The target is a Rieske domain-containing protein from Clostridia.

Target sequence: MSTSNGCTECNKAKSGLNRRNFLNMLGWGSISAFFVGLGGVNLRFLIPNRVGPSKNAFVAGRLEDFSQKVTYITGRRAFIVRDDNGIRALSAVCTHLGCTVNWIPENDRIECPCHGSIFDEETGAVLRGPATRPLEWYKVTVMNNGQLLVDPDDPVDSSYVLPV

Starting nanobody, numbered sequentially along the chain: DVQLQASGGGSVQAGGSLRLSCVASQNVSSLDAMGWYRQVPGSQRERVALIIKSGAYYAGSVEGRFTISRDNAKNSIYLQMNNLKPEDSAVYYCRAEGDYVYWGQGTQVTVSS

The two are predicted to dock like this:
């Protein structure tokens, strides 16, 4: 079989890639990269990337700083509650509209000054509306340096206690 | 003002049962909460049980043995105390929460070993 000595047809006949196939590969490659990118972005949003305590976790102080039954943590809207079983942390944020609640020790209850919601001090349960949800309890852990770490984004049951 | 009358105390042997009653002078359904407290001489009063509209809550030392209940028709709450232990011996008080905190007279519970 003789081949042409003219290089013009050799270039066209021997390219191995025609324009149609190249454009198809680019098209499917672009579509694939787009869906891989979309999948990656969606997985990033769907998969939690938090490994440790949340961004809102805060150091409440040392255990010896909490000799009283209740200590309000200024600027964090949380109470540290100490009893014979240990340490707990309770949200000071009213579940109605987010006012800061007051702990009323002479009445053994927690009162919201905005609309008069009342909460039970032992459980955080609603005693009187307009609030309809209990106050949240937060996880408390002890750091290696002996300080208490409170995590408002890690709610726990009212029976949770950090033993001390 | 709310007046509370507690009754039903007495003496029983360990493992026995008692039922405390507390009658309120107004509708118990209009109160925010009611509960039972107990006090041993020389100690502080401790909460034993609480009943609110959403449910009932108990001290860990009595959970599973005591049951608080409410009867709106009789303006009363009750504390059913089962499997009584000597450490349950105390004066039991009824408490109600409304605009103020109200206390009943105590009723003595004595559990002998």
């Amino acid at each position: 079989m003789s081949t042409s000595n003219g290089c013009t047809e050799c270039n066209k006949a021997k390219s191995g890639l025609n324009r149609r196939n190249f454009l198809n590969m680019l098209g499917w490659g672009s579509i694939s990269a787009f869906f891989v990118g979309l999948g990656g972005v969606n997985l990033r949003f769907l998969i939690p990337n938090r490994v440790g305590p949340s961004k809102n976790a805060f150091v409440a102080g040392r255990l010896e700083d909490f000799s009283q039954k209740v200590t309000y943590i200024t600027g964090r809207r949380a109470f540290i509650v100490r009893d014979d079983n240990g340490i707990r942390a309770l949200s000071a944020v009213c579940t109605h509209l987010g006012c800061t609640v007051n702990w009323i020790p002479e009445n053994d209850r927690i009162e919201c000054p905005c609309h008069g919601s009342i909460f039970d001090e032992e459980t955080g349960a609603v005693l009187r509306g307009p609030a309809t949800r209990p106050l949240e309890w937060y996880k408390v852990t002890v750091m290696n340096n002996g300080q208490l770490l409170v995590d408002p984004d890690d709610p726990v049951d009212s029976s949770y206690v950090l033993p001390v | 003002d709310v007046q509370l009358q507690a009754s039903g105390g007495g003496s029983v042997q360990a493992g026995g049962s008692l039922r405390l009653s507390c009658v309120a002078s107004q509708n118990v359904s209009s109160l925010d909460a009611m509960g039972w407290y107990r006090q041993v001489p020389g100690s502080q009063r401790e909460r034993v049980a609480l009943i609110i509209k959403s449910g009932a809550y108990y001290a860990g030392s009595v959970e599973g043995r005591f049951t608080i209940s409410r009867d709106n028709a009789k303006n009363s709450i009750y504390l059913q105390m089962n499997n009584l232990k000597p450490e349950d011996s105390a004066v039991y008080y009824c408490r109600a929460e409304g605009d103020y905190v109200y206390w009943g007279q105590g009723t003595q519970v004595t559990v002998s070993s």

All structures and binding outcomes described here were computed, not measured.

## Variant 1: Y57H

The binder's Y57, in CDR2, rested against the target's T123 and A125. For Y57H, the model expected binding to hold, and the starting design was kept. The smaller histidine only grazed those two residues, which suggested that close packing by the tyrosine contributed little.

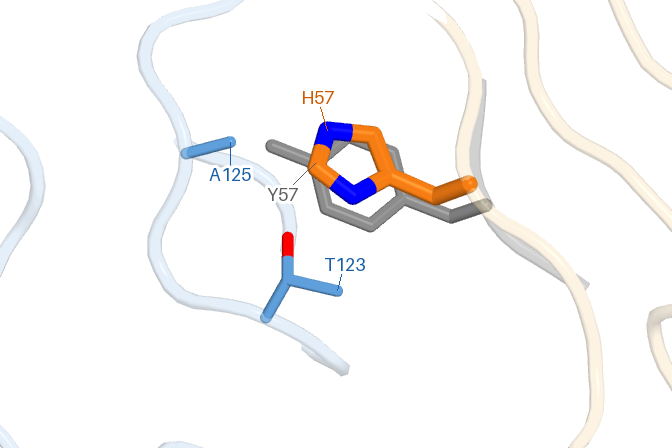
Y57H beside target T123 and A125, with the old side chain in gray, the new one in orange and target residues in blue. These views use one predicted model apiece and draw its polar contacts as dashes; the text counts only contacts that most of the models share.

## Variant 2: Y57H and G98D

Y57H returned alongside G98D in CDR3, where the glycine backbone had hydrogen-bonded to target R128. Introduced into this binder, the pair was a predicted improvement for binding and gave the best design so far.

H57 packed against target T123, the D98 backbone bonded to target R109, and binder D32 gained a salt bridge to that same arginine. Since Y57H alone had been neutral, G98D probably drove the gain, perhaps by adding negative charge near two target arginines.

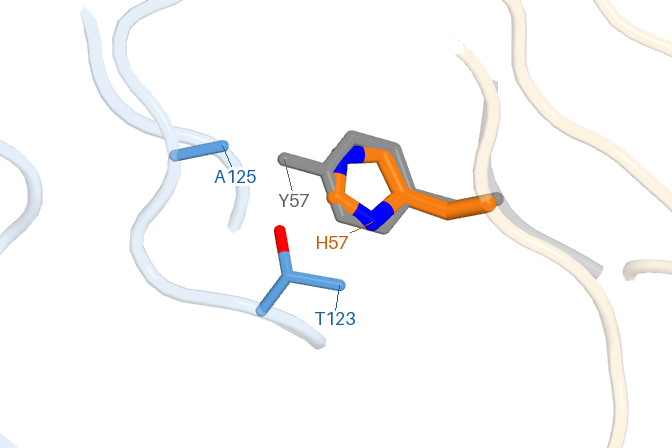
The Y57H edit of this pair, with target T123 and A125.

## Variant 3: I52T and A56T

In CDR2, I52 lay against target L127, while A56 had no lasting contact with the target. If I had to sum up the prediction for I52T with A56T in a word, it would be worse. Both edits were dropped.

T52 still met target L127, and T56 found no steady partner. Threonine is smaller and more polar than isoleucine, so it may have covered the leucine less well, although the two edits were not separated.

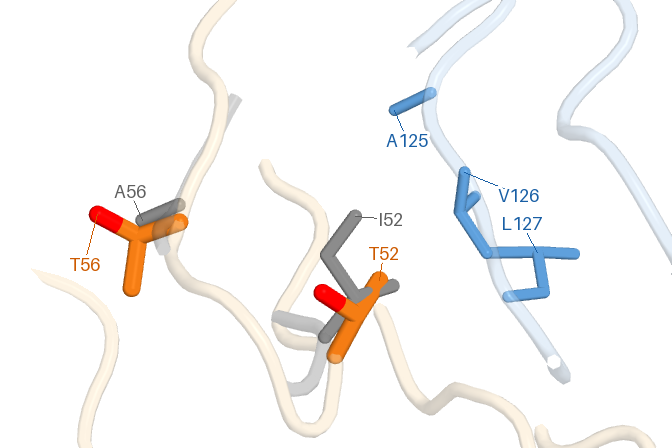
I52T and A56T, with target A125, V126 and L127.

## Variant 4: Y100D

Y100, in the binder's CDR3, made no steady contact with the target. For Y100D, the model expected binding to stay level, so the tyrosine remained.

The aspartate had no steady partner either. Binder D99 gained a backbone hydrogen bond to target R109, while binder D32 lost its salt bridge there. Extra negative charge apparently did not help at every position in the loop.

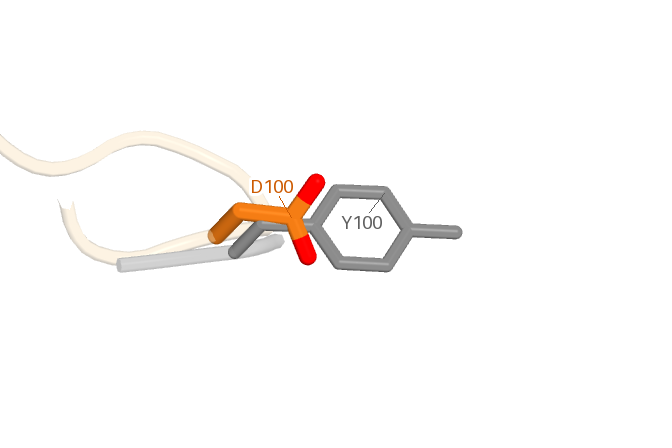
Y100D, with no target residue near enough to be drawn.

## Variant 5: E97K and D99W

Two CDR3 acids formed salt bridges, E97 with target R109 and D99 with target R128. Introduced together, E97K and D99W were a setback for predicted binding and were not kept.

K97 reached target E121 and the backbone of target D108, and W99 leaned on target R109. Binder R95 also gained a salt bridge to E121, while binder D32 stopped packing against R128. The new contacts seemingly could not repay the loss of two acid–arginine pairs, though neither edit could be blamed alone.

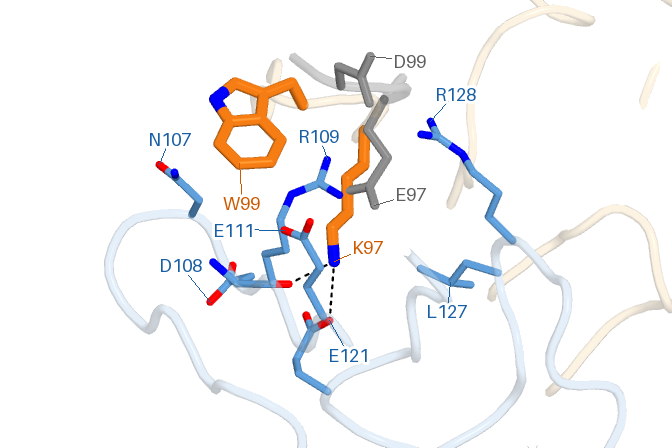
E97K and D99W among target residues including D108, R109, E121 and R128.

## Variant 6: E97P

This edit replaced only the binder's E97, the salt-bridge partner of target R109. Summed up briefly, the prediction for E97P was far worse, and it was discarded.

The model could not place this variant reliably on the target, so there were no new contacts to read. Proline removes the charge and restricts the backbone, and either effect could have disrupted the fit of CDR3.

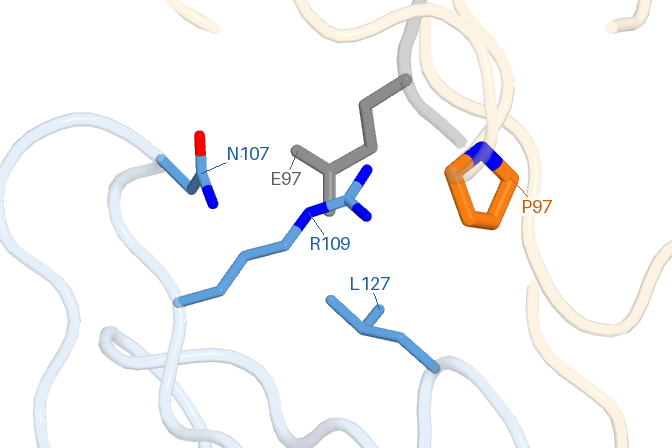
E97P, with target N107, R109 and L127.

## Variant 7: E97D

The same binder glutamate, paired with target R109, was shortened by one carbon. For E97D, the model expected binding to rise, and this became the best design so far.

D97 kept the salt bridge. Binder D99 gained a backbone hydrogen bond to R109, while binder D32 lost its bridge to it. That exchange had also accompanied the neutral Y100D, so it was unlikely to explain the gain by itself. The shorter acid may simply have held the arginine in a better geometry.

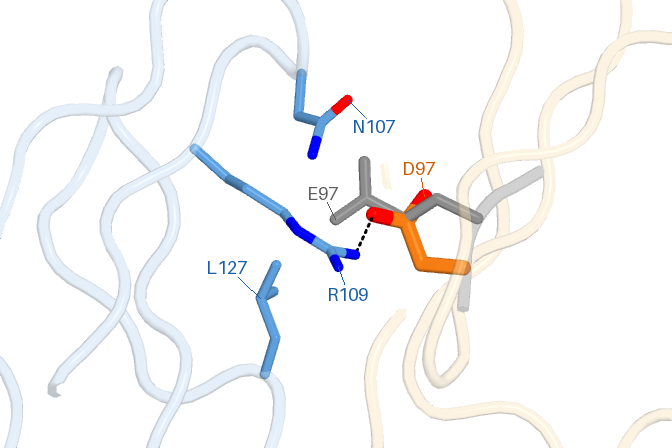
E97D, with target N107, R109 and L127.

## Variant 8: Y100T

In the best design so far, binder Y100 just brushed target R109. Introduced into this binder, Y100T was a neutral change for predicted binding and was not carried forward.

T100 lightly touched target N107 and R109. Binder D98 gained a salt bridge to target R128, and binder V101 settled against R109, without a net benefit. The aromatic ring appeared dispensable.

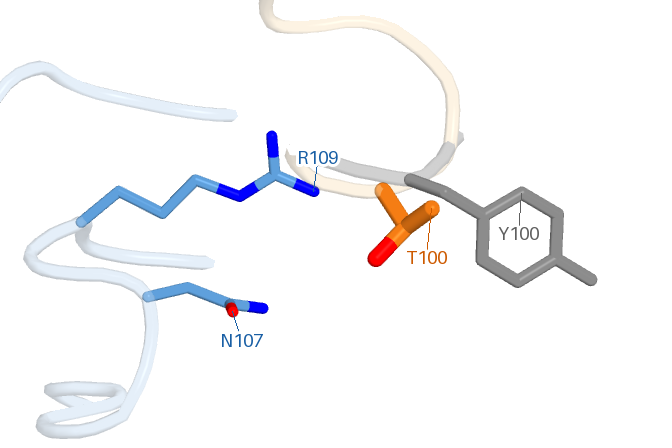
Y100T, with target N107 and R109.

## Variant 9: D99Q and V101D

Binder D99 had a salt bridge to target R128 and a backbone hydrogen bond to target R109, while binder V101 sat against target N107. If I had to sum up D99Q with V101D, the predicted result would be much worse. Neither edit was kept.

No dependable bound arrangement emerged. Glutamine cannot form a salt bridge, and aspartate put a charge where a nonpolar side chain had packed, so either edit or both could have been responsible.

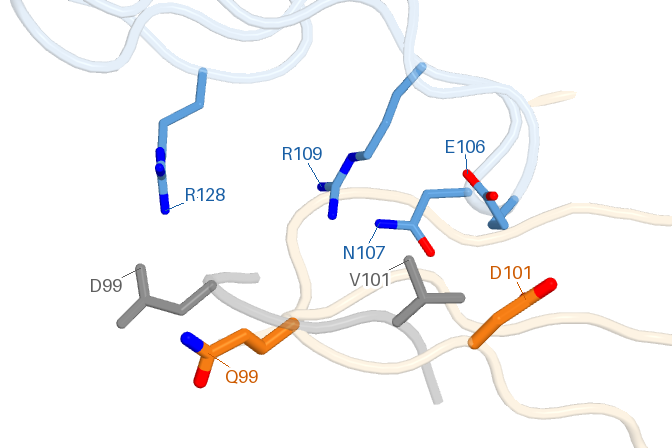
D99Q and V101D, with target E106, N107, R109 and R128.

## Variant 10: D97A and D98E

In CDR3, D97 paired with target R109, and the D98 backbone hydrogen-bonded to target R109 and R128. For D97A with D98E, the model expected binding to fall sharply, and the pair was set aside.

The binder's placement was too uncertain to assign contacts. D98E preserved a charge whereas D97A removed a salt-bridging group, making the alanine the likelier cause, though it was not tested alone.

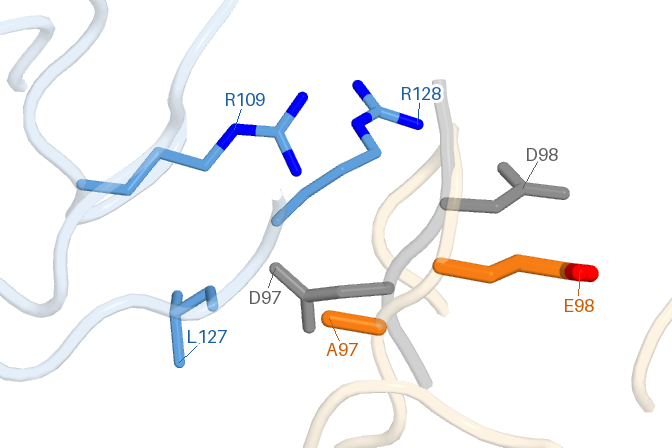
D97A and D98E, with target R109, L127 and R128.

## Variant 11: V101A

V101, near the end of the binder's CDR3, packed against target N107. Introduced on its own, V101A was a setback for modelled binding, so the valine stayed.

Alanine scarcely reached N107, and a new salt bridge from binder D98 to target R128 did not make up the difference. The valine's bulk probably supplied useful packing, even against a polar residue.

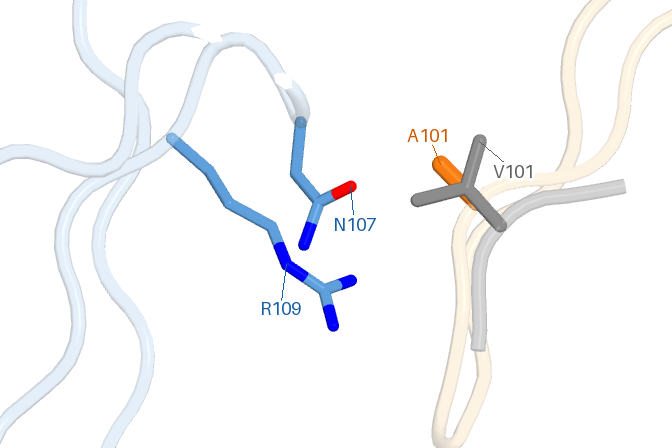
V101A, with target N107 and R109.

## Variant 12: I52R and D97P

Binder I52 covered target L127, and binder D97 held target R109. In short, the forecast for I52R with D97P was far worse, and both edits were rejected.

The model found no convincing way to seat the variant. Proline at binder position 97 had already done similar damage alone and may have sufficed here. Arginine also seemed a poor match for a leucine contact, but its share could not be determined.

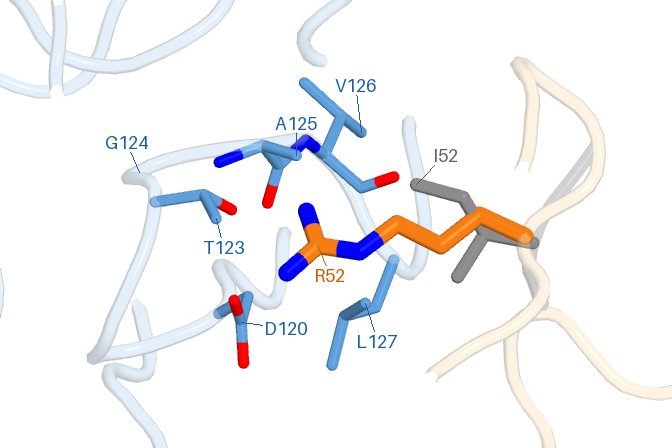
I52R, with the variant laid onto the earlier design's pose, near target residues including D120, A125 and L127.

## Variant 13: A56T and D98E

Binder A56 had no steady target contact, while binder D98 bonded through its backbone to target R109 and R128. For A56T with D98E, the model expected binding to rise, and both edits entered the best design so far.

T56 still lacked a partner, E98 kept both backbone bonds, and binder V101 gained packing against R109. These contacts did not clearly explain the gain or show which edit earned it. The result did strengthen the suspicion that I52T and D97A had caused the losses in variants 3 and 10.

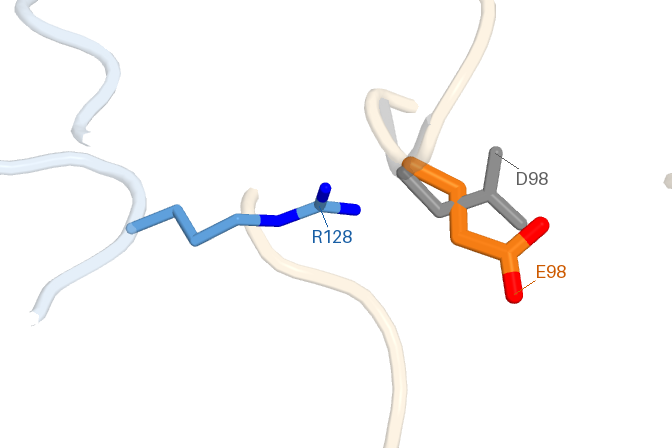
The D98E edit of this pair, with target R128.

## Variant 14: H57Y and Y100S

Binder H57 rested on target T123, and binder Y100 skimmed target R109. Introduced into this binder, H57Y and Y100S were together neutral for predicted binding and were not adopted.

The restored Y57 packed against target T123 and A125, while S100 remained at the fringe of R109. This fitted the earlier signs that neither position needed a tyrosine.

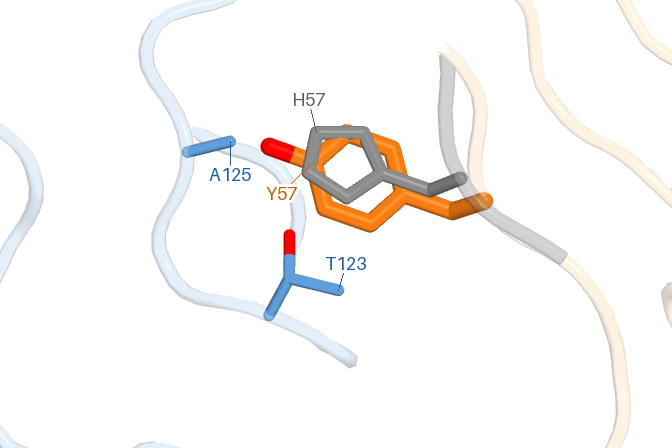
The H57Y edit of this pair, with target T123 and A125.

## Variant 15: Y100R

Binder Y100, in glancing contact with target R109, was next exchanged for arginine. If I had to sum up the prediction for Y100R in a word, it would be worse. The tyrosine was retained.

R100 hardly touched R109 either, but binder D99 lost its salt bridge to target R128, and binder L50 lost its packing against target D120. Since acidic and small polar residues had been tolerated here, a positive charge near the target's arginines was the likely problem.

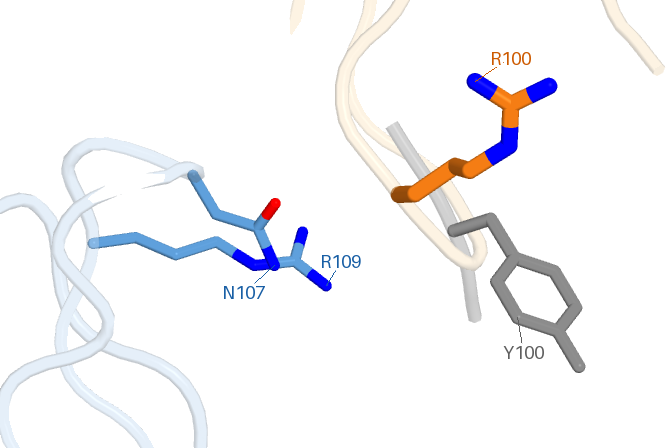
Y100R, with target N107 and R109.

## Variant 16: L50V and R95D

L50, in CDR2, lay against target D120. R95, in CDR3, hydrogen-bonded to the backbone of target N107 and formed a salt bridge with target D108, but also sat near the like-charged target R109. For L50V with R95D, the model expected binding to fall steeply, and neither edit was kept.

No trustworthy complex was obtained. Aspartate may have traded repulsion from R109 for repulsion from D108 while giving up the arginine's bonds, and the shorter valine may have added to the loss.

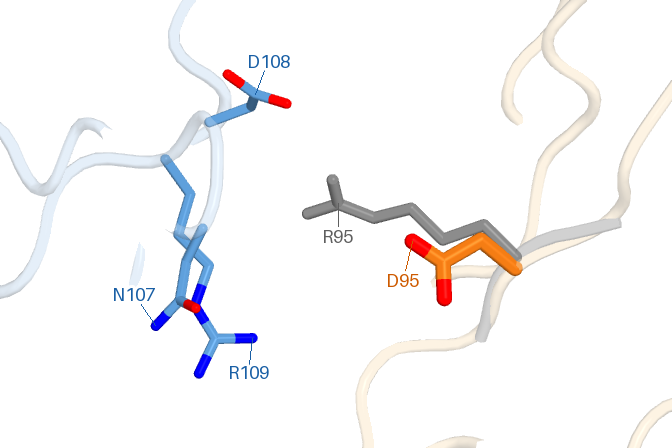
R95D, with the variant laid onto the earlier design's pose, near target N107, D108 and R109.

## The final design

The best design overall was variant 13, which differed from the start by A56T, Y57H, E97D and G98E. Its predicted binding was far better than that of the starting nanobody, with moderate confidence in the modelled interface.

Final sequence: DVQLQASGGGSVQAGGSLRLSCVASQNVSSLDAMGWYRQVPGSQRERVALIIKSGTHYAGSVEGRFTISRDNAKNSIYLQMNNLKPEDSAVYYCRADEDYVYWGQGTQVTVSS

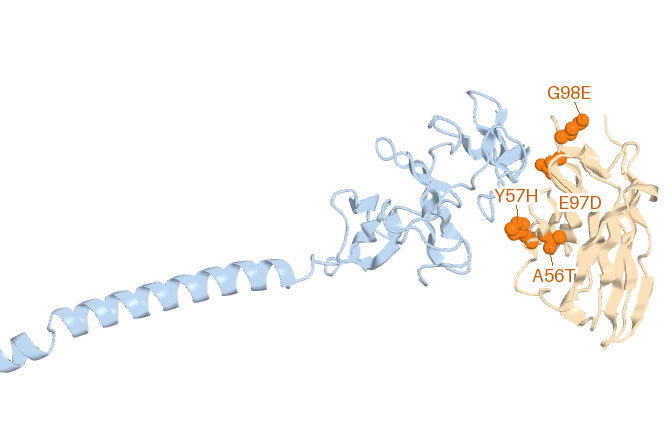
The whole final complex, with the target in pale blue, the binder in pale orange and side chains that differ from the start as orange spheres.

The predictions favored an acidic CDR3 facing the target's R109 and R128. Binder position 97 gave the clearest lesson, with aspartate preferred over glutamate. An acid also suited binder position 98, which bonded through its backbone, while binder D99 and the CDR1 residue D32 formed salt bridges with R128.

Around that center, the favored designs kept nonpolar bulk at binder V101, against target N107 and R109, and at binder I52, against target L127. They also kept binder R95 beside target D108 and binder L50 beside target D120, though I52, L50, R95 and D99 were only ever edited in pairs. The binder's framework R47 bridged to target D120 and E122 but, like D32, was never varied. Binder positions 56, 57 and 100 allowed more freedom.

The predictions argued against proline at binder position 97, arginine at 100 and trimming V101 to alanine. Less directly, they warned against removing the acids at 97 and 99, reversing the charge at 95, or putting polar or charged side chains at 52 and 101.